Minibinder design against a Pseudobutyrivibrio protein

The target is a soluble ligand binding domain-containing protein from Pseudobutyrivibrio, or possibly one domain of it.

Target sequence: MKKLFYLAFCSLFLFSGCSKASYFQSTELVEEVDNESTAKEQVVEDVLPTTIYVQVAGAVKKPDVYELPEGSRVYAAIEAAGGLLESADDNDINQAALLEDGQKLYIFTTDEIKELEAKEEAKEADDGLININKATATELMSLPGIGQSKANQIVAYREANGSFSSIDDIKKVSGIGDGIFNQINSLIKI

Starting binder sequence: GPPPEYELTKKEGDKTYTLYASRNEARLWVNGKLILLIGESPKWFEDLSRRKAEIIFEKAIEIAR

Predicted structure:
Amino acid sequence: MKKLFYLAFCSLFLFSGCSKASYFQSTELVEEVDNESTAKEQVVEDVLPTTIYVQVAGAVKKPDVYELPEGSRVYAAIEAAGGLLESADDNDINQAALLEDGQKLYIFTTDEIKELEAKEEAKEADDGLININKATATELMSLPGIGQSKANQIVAYREANGSFSSIDDIKKVSGIGDGIFNQINSLIKI
Amino acid sequence: GPPPEYELTKKEGDKTYTLYASRNEARLWVNGKLILLIGESPKWFEDLSRRKAEIIFEKAIEIAR
């Protein structure tokens, strides 16, 4: 199939079709187009452009399925969807990435990211180990040999020096030597 | 060192899901076909861990269904 040589023709069709994308019975129409383009059909002759269908969802102004030229990149799909919402998670999506036919592009909101962060913290808590890079001083005090003074020193150390790179690095904290480390090393993680 | 990248795989019935996640993107394949691209947040993906990648994977499968 000669699908690579007719890109300019496709761009005119894409902007006429917002109503087409939102009202397709996607499985039936996609299947029909696919069959016509593969065997032979092409119905379509050598002169028709090659397009792809991309669903855009999440934090965009107009979530829908869009018909775009083959070789389009993420920014074209976002533009077709009317742009990002302000609730889109803050920034720099890799808008240069290539799209593929039948793909869904999904944009997270900041609230969805917070929800995923909460799930991550809940799962971390369930393993029964104390994360020395994230635990509060109160949580650190649950460790044997770690009172309020040592817990505060652990927190102060990581705030001043950055996250611990290994559990052994907790021994760099004043008051935490081999004796205390040997009591806690099986109870902590990074 | 290089930023963390994770590749995770899960089978459900006759479908095989594969996630690739890095600091700036996540992609989901189903039976070898790229189905989903998740727009990244630099802040959350900067601290990507295996646990975060597993959570993204579960969410990506839900989104792809």

Every structure and every effect on binding described here is computed, not measured in an experiment.

Variant 1. I35T and L37I change a binder strand. Ile35 and Leu37 both form backbone hydrogen bonds with target Lys104, and Leu37 also pairs with target Tyr106 and rests against Leu105. Together the mutations are expected to hurt binding, so the starting sequence remains the working design. No reliable bound structure emerges. The branched Ile37 may fit poorly, but its effect cannot be separated from that of Thr35.

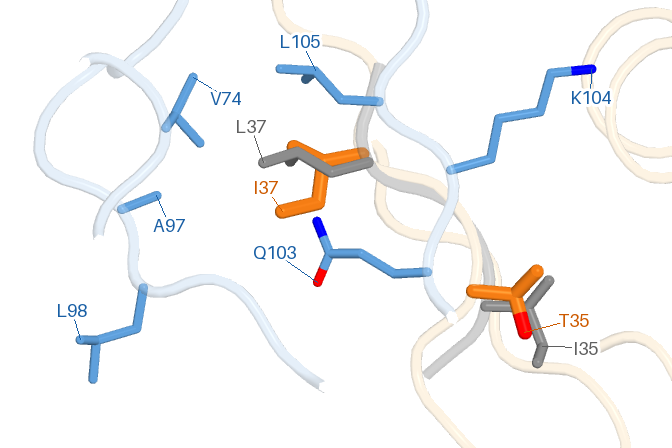
L37I and I35T near target Gln103, Lys104 and Leu105, with old side chains gray, new ones orange and target residues blue. The close-ups each come from a single predicted structure, whose polar contacts are dashed; the text counts only contacts that most of the models share.

Variant 2. I55K replaces a binder helix residue that lies against target Leu116, Lys119, Glu120 and Lys123. This is expected to hurt badly. The binder can no longer be placed with confidence; lysine probably gives up compact nonpolar packing while bringing positive charge near the target's lysines.

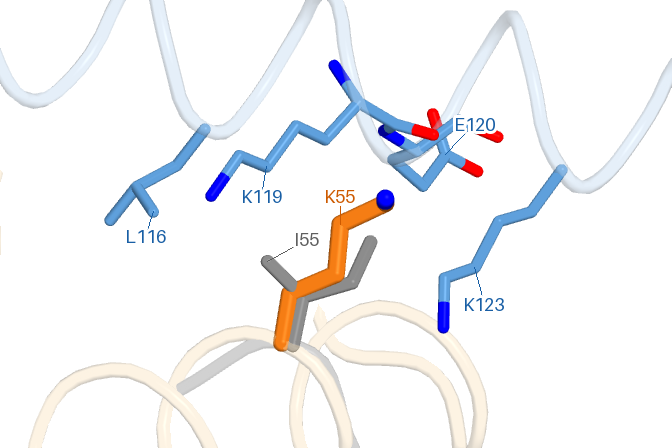
I55K, overlaid on the earlier design's pose, beside target Leu116, Lys119, Glu120 and Lys123.

Variant 3. L37Y alters the binder leucine touching target Leu105, while K43M changes a helix residue with no consistent target contact. The pair is expected to hurt. The bound arrangement is uncertain, though a plausible explanation is that tyrosine is too bulky or polar for the leucine's place.

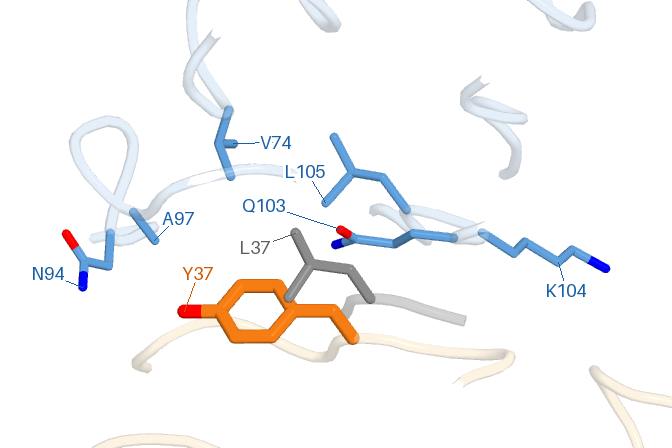
L37Y near target Val74, Ala97 and Leu105.

Variant 4. I35V and L37M change the binder residues that pair with the target strand at Lys104 and Tyr106. Binding is expected to stay about the same, and neither is kept. The backbone bonds persist, and binder Met37 touches target Ala97 as well as Leu105. Flexible, nonpolar methionine seems an adequate substitute for leucine.

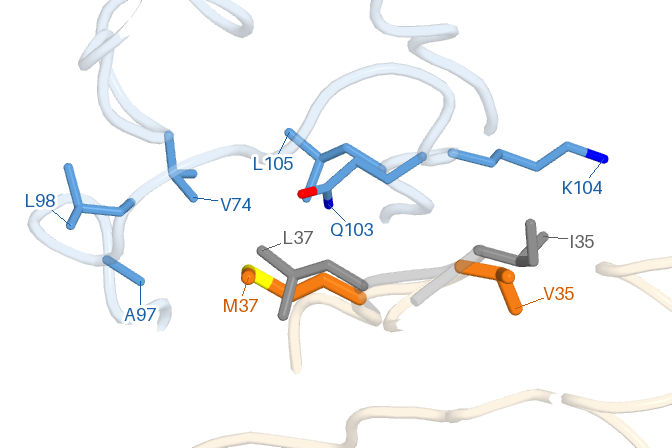
L37M and I35V near target Ala97, Lys104 and Leu105.

Variant 5. L37D puts aspartate in place of the binder leucine lying against target Leu105. The mutation is expected to hurt, and it yields no dependable model of the complex. Burying a short, charged side chain against a nonpolar patch is probably costly.

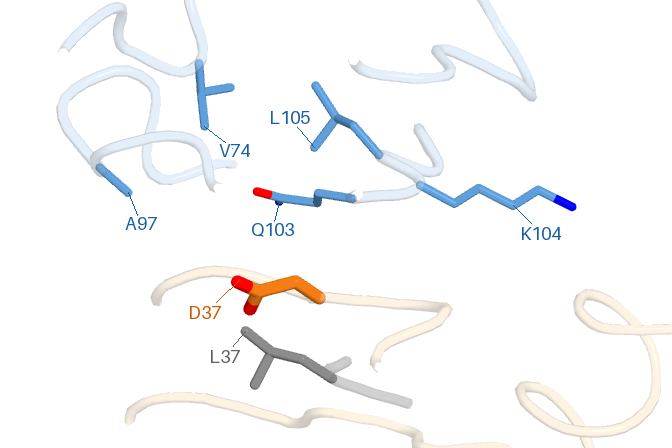
L37D near target Val74, Ala97 and Leu105.

Variant 6. I35V shortens binder Ile35, whose backbone pairs with target Lys104, and S41N replaces a loop serine hydrogen-bonded to target Asp89. They are expected to make little difference, and the working design is unchanged. Both interactions survive, suggesting that these conservative replacements do the same jobs.

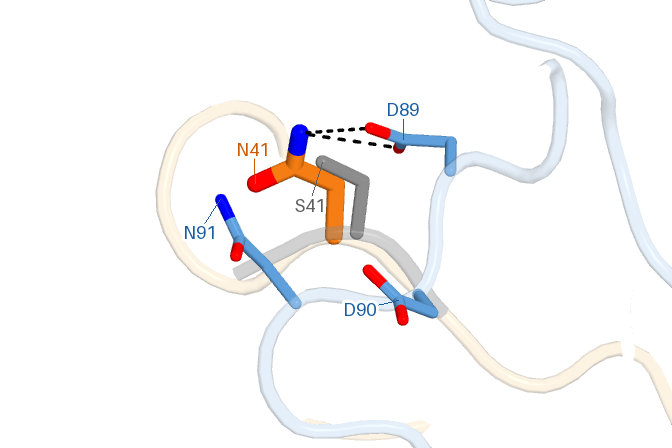
S41N near target Asp89, Asp90 and Asn91.

Variant 7. L36W and I55Y introduce aromatic rings at binder Leu36, which touches target Lys104, and binder Ile55, which meets the target helix between Leu116 and Lys123. The combination is expected to hurt greatly. No trustworthy binding mode is found. Either ring could crowd the interface, and neither can be blamed alone.

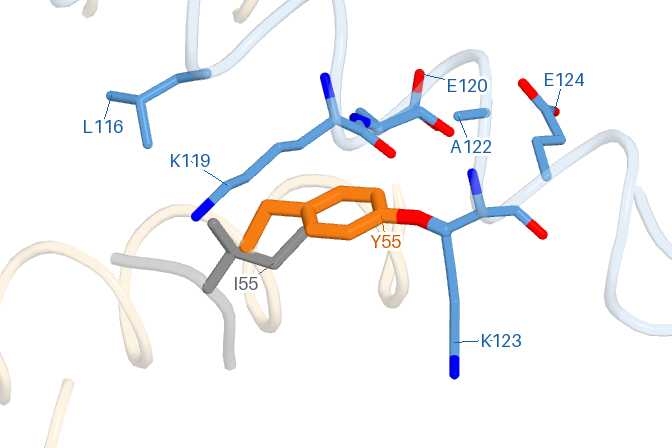
I55Y beside target Leu116, Lys119, Glu120 and Lys123.

Variant 8. G39P and E40M replace binder Gly39, backbone-bonded to target Tyr106, and binder Glu40, which only grazes target Asp92 and Ile93. They are expected to help greatly, and this variant becomes the working design. Pro39 trades the backbone bond for packing against target Leu105 and Ile107, while Met40 meets target Phe108. Elsewhere, binder Arg27 bonds to the backbone of target Leu98, and binder Arg51 and Lys59 form salt bridges with target Glu120 and Glu112, respectively. Added nonpolar contact and removal of an acid near target Asp92 may both contribute, but the mutations are not tested separately.

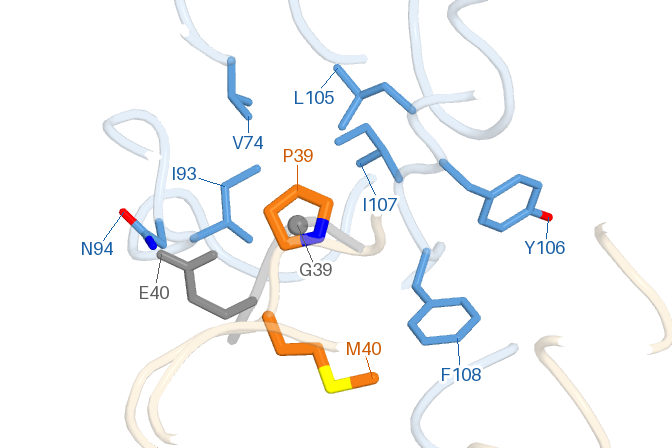
G39P and E40M near target Leu105, Tyr106, Ile107 and Phe108.

Variant 9. I35E places a charge at binder Ile35, which engages target Lys104 through its backbone. The expected effect is about neutral, and the mutation is not carried forward. Glu35 keeps the bond, and its side chain probably faces away from the target.

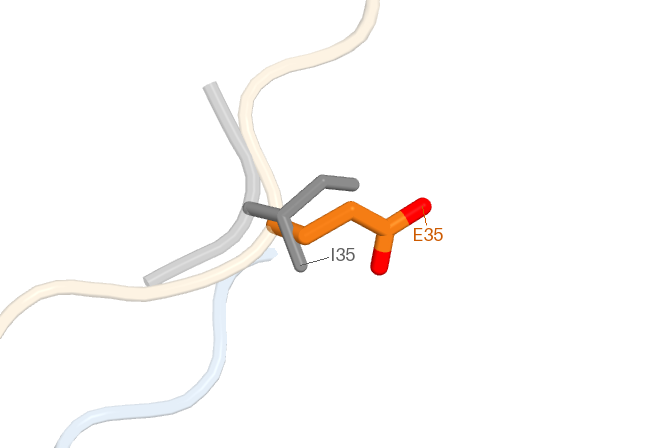
I35E, with no target residue close enough to be drawn.

Variant 10. L34E replaces the binder leucine resting against target Glu100. It is expected to help and joins the working design. Glu34 hydrogen-bonds to target Gln103, and binder Met40 gains a backbone bond with target Asn94. These gains apparently outweigh the repulsion from having the new carboxylate near target Glu100.

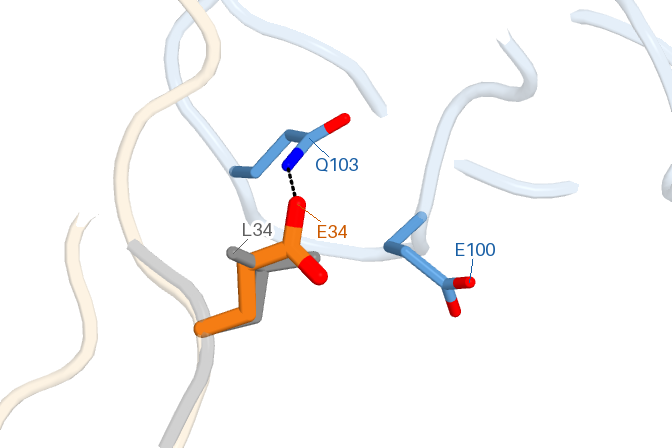
L34E beside target Glu100 and Gln103.

Variant 11. I35P and S41N change binder Ile35, paired with target Lys104, and binder Ser41, now only brushing target Asp92 and Ile93. This variant is expected to hurt substantially. Pro35 retains the backbone bond, Asn41 touches target Asp92, and binder Arg27 gains a salt bridge with target Glu100. However, binder Glu34 loses its bond to target Gln103, and binder Asn24 loses contact with target Asn94. Since S41N is tolerated in variant 6, strand distortion by proline is the likelier cause, although the neighboring residues have since changed.

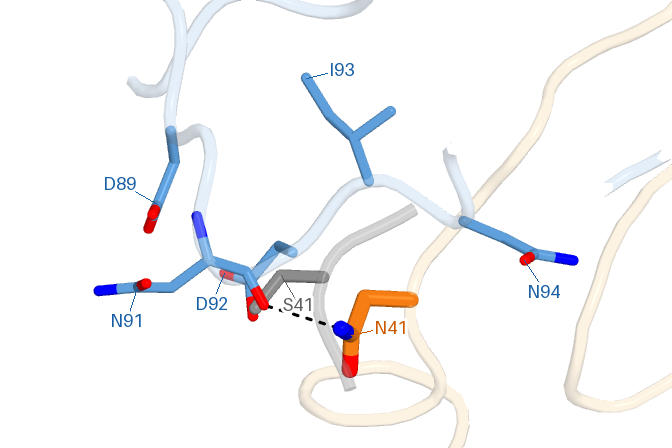
S41N near target Asp89, Asp92 and Ile93.

Variant 12. R27A removes the binder side chain bonded to the backbone of target Leu98, and L37K replaces the leucine against target Leu105. Together they are expected to hurt severely. Ala27 makes no stable contact, and binder Met40 loses its bond to target Asn94. Lys37 keeps the strand pairing and Leu105 contact, reaches target Ala97 and Gln103, and bonds to Leu98 itself. Those additions may fail to repay the loss of arginine or the cost of partly burying a charge.

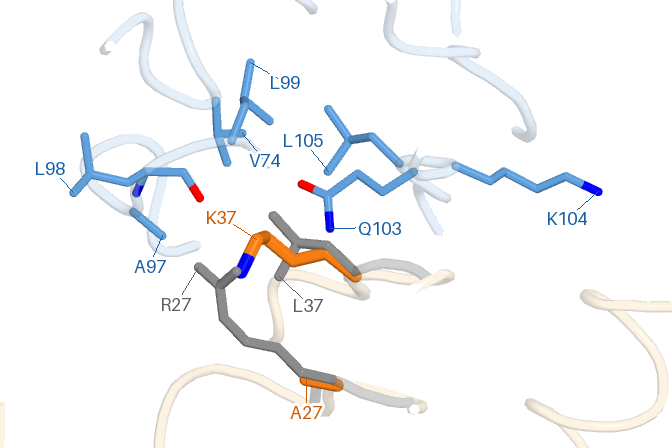
L37K and R27A near target Ala97, Leu98, Gln103 and Leu105.

Variant 13. I55H swaps histidine for the binder isoleucine nestled among target Leu116, Lys119, Glu120 and Lys123. The change is expected to hurt. His55 retains only the Lys119 and Glu120 contacts, and the salt bridge from binder Glu58 to target Lys123 disappears. A flat, polar ring seems to fill this site less well than an aliphatic side chain.

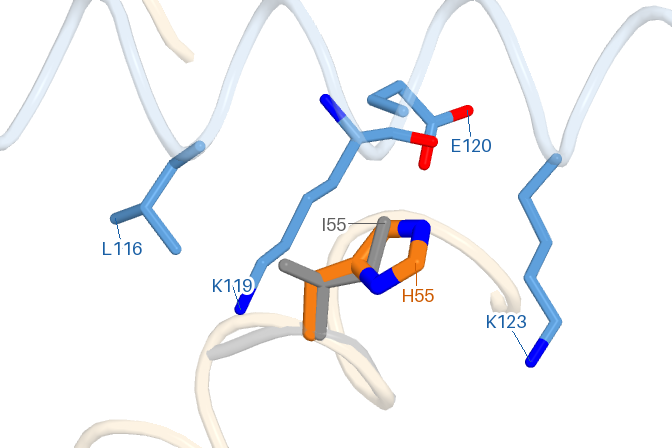
I55H beside target Leu116, Lys119, Glu120 and Lys123.

Variant 14. E25D shortens binder Glu25, in marginal contact with target Asn94 and Ala97, while M40W enlarges the residue backbone-bonded to target Asn94. The pair is expected to hurt considerably. Asp25 keeps the same faint contacts, but Trp40 loses the bond and only skims target Ile93 and Asn94. Binder Pro39 gains contact with target Ile93. The large ring may displace the loop, though a contribution from Asp25 cannot be excluded.

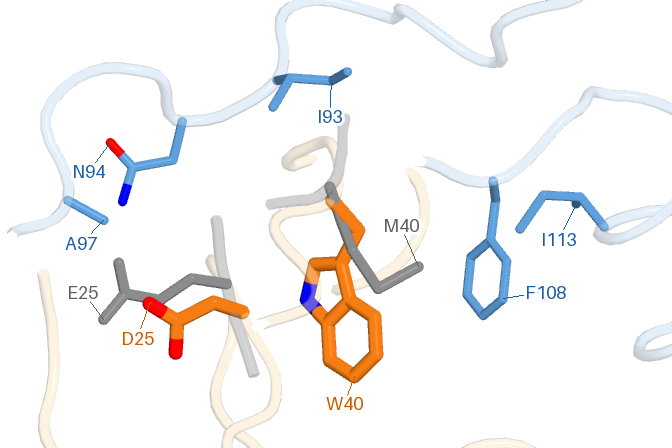
M40W and E25D near target Ile93, Asn94, Ala97 and Phe108.

Variant 15. R27G and R51Y replace binder Arg27, bonded to the backbone of target Leu98, and binder Arg51, which lies along target Glu120, Lys123 and Glu124. They are expected to hurt badly. Gly27 has no lasting contact and Tyr51 loses Glu120, although binder Leu37 and Pro39 gain some packing. The lost hydrogen bond, a strand loosened by glycine, or less positive charge beside the acidic target helix could each be responsible.

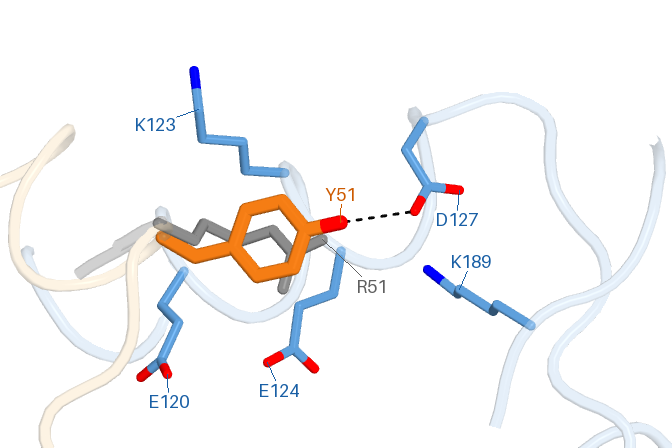
R51Y near target Glu120, Lys123, Glu124 and Asp127.

The best design overall is variant 10, which carries L34E, G39P and E40M. It has a confidently modelled interface and is predicted to bind far better than the starting binder.

Final binder sequence: GPPPEYELTKKEGDKTYTLYASRNEARLWVNGKEILLIPMSPKWFEDLSRRKAEIIFEKAIEIAR

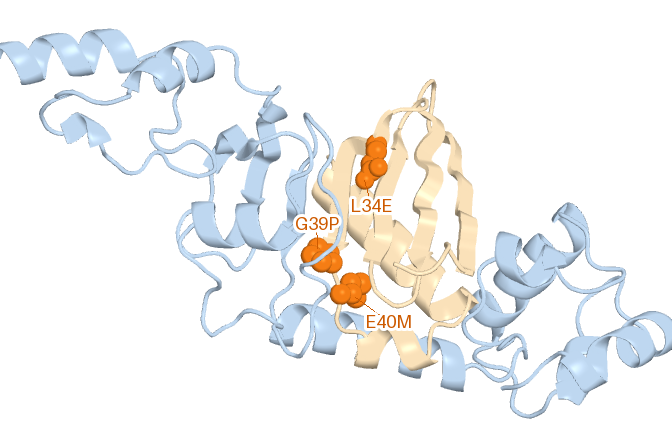
The final complex, with the target pale blue, the binder pale orange and side chains that differ from the start as orange spheres.

The predictions favor a binder strand that pairs with target Lys104 and Tyr106 through positions 35 and 37. Binder position 35 accepts isoleucine, valine or glutamate, while 37 suits leucine or methionine against target Leu105. Binder Pro39 and Met40 are favored as a pair, with proline covering target Val74, Leu105 and Ile107 and the methionine backbone bonding to target Asn94. Nearby, binder Glu34 and Arg27 supply hydrogen bonds to target Gln103 and Leu98, respectively.

Against the target helix, the predictions favor a compact nonpolar isoleucine at binder position 55, surrounded by the long, charged side chains of binder Arg51, Glu58 and Lys59. The clearest things to avoid in the binder are aspartate at 37 and lysine or histidine at 55. Paired mutations also argue, less directly, against proline at 35, isoleucine or lysine at 37, large aromatic rings at 36, 37, 40 or 55, and removal of Arg27 or Arg51.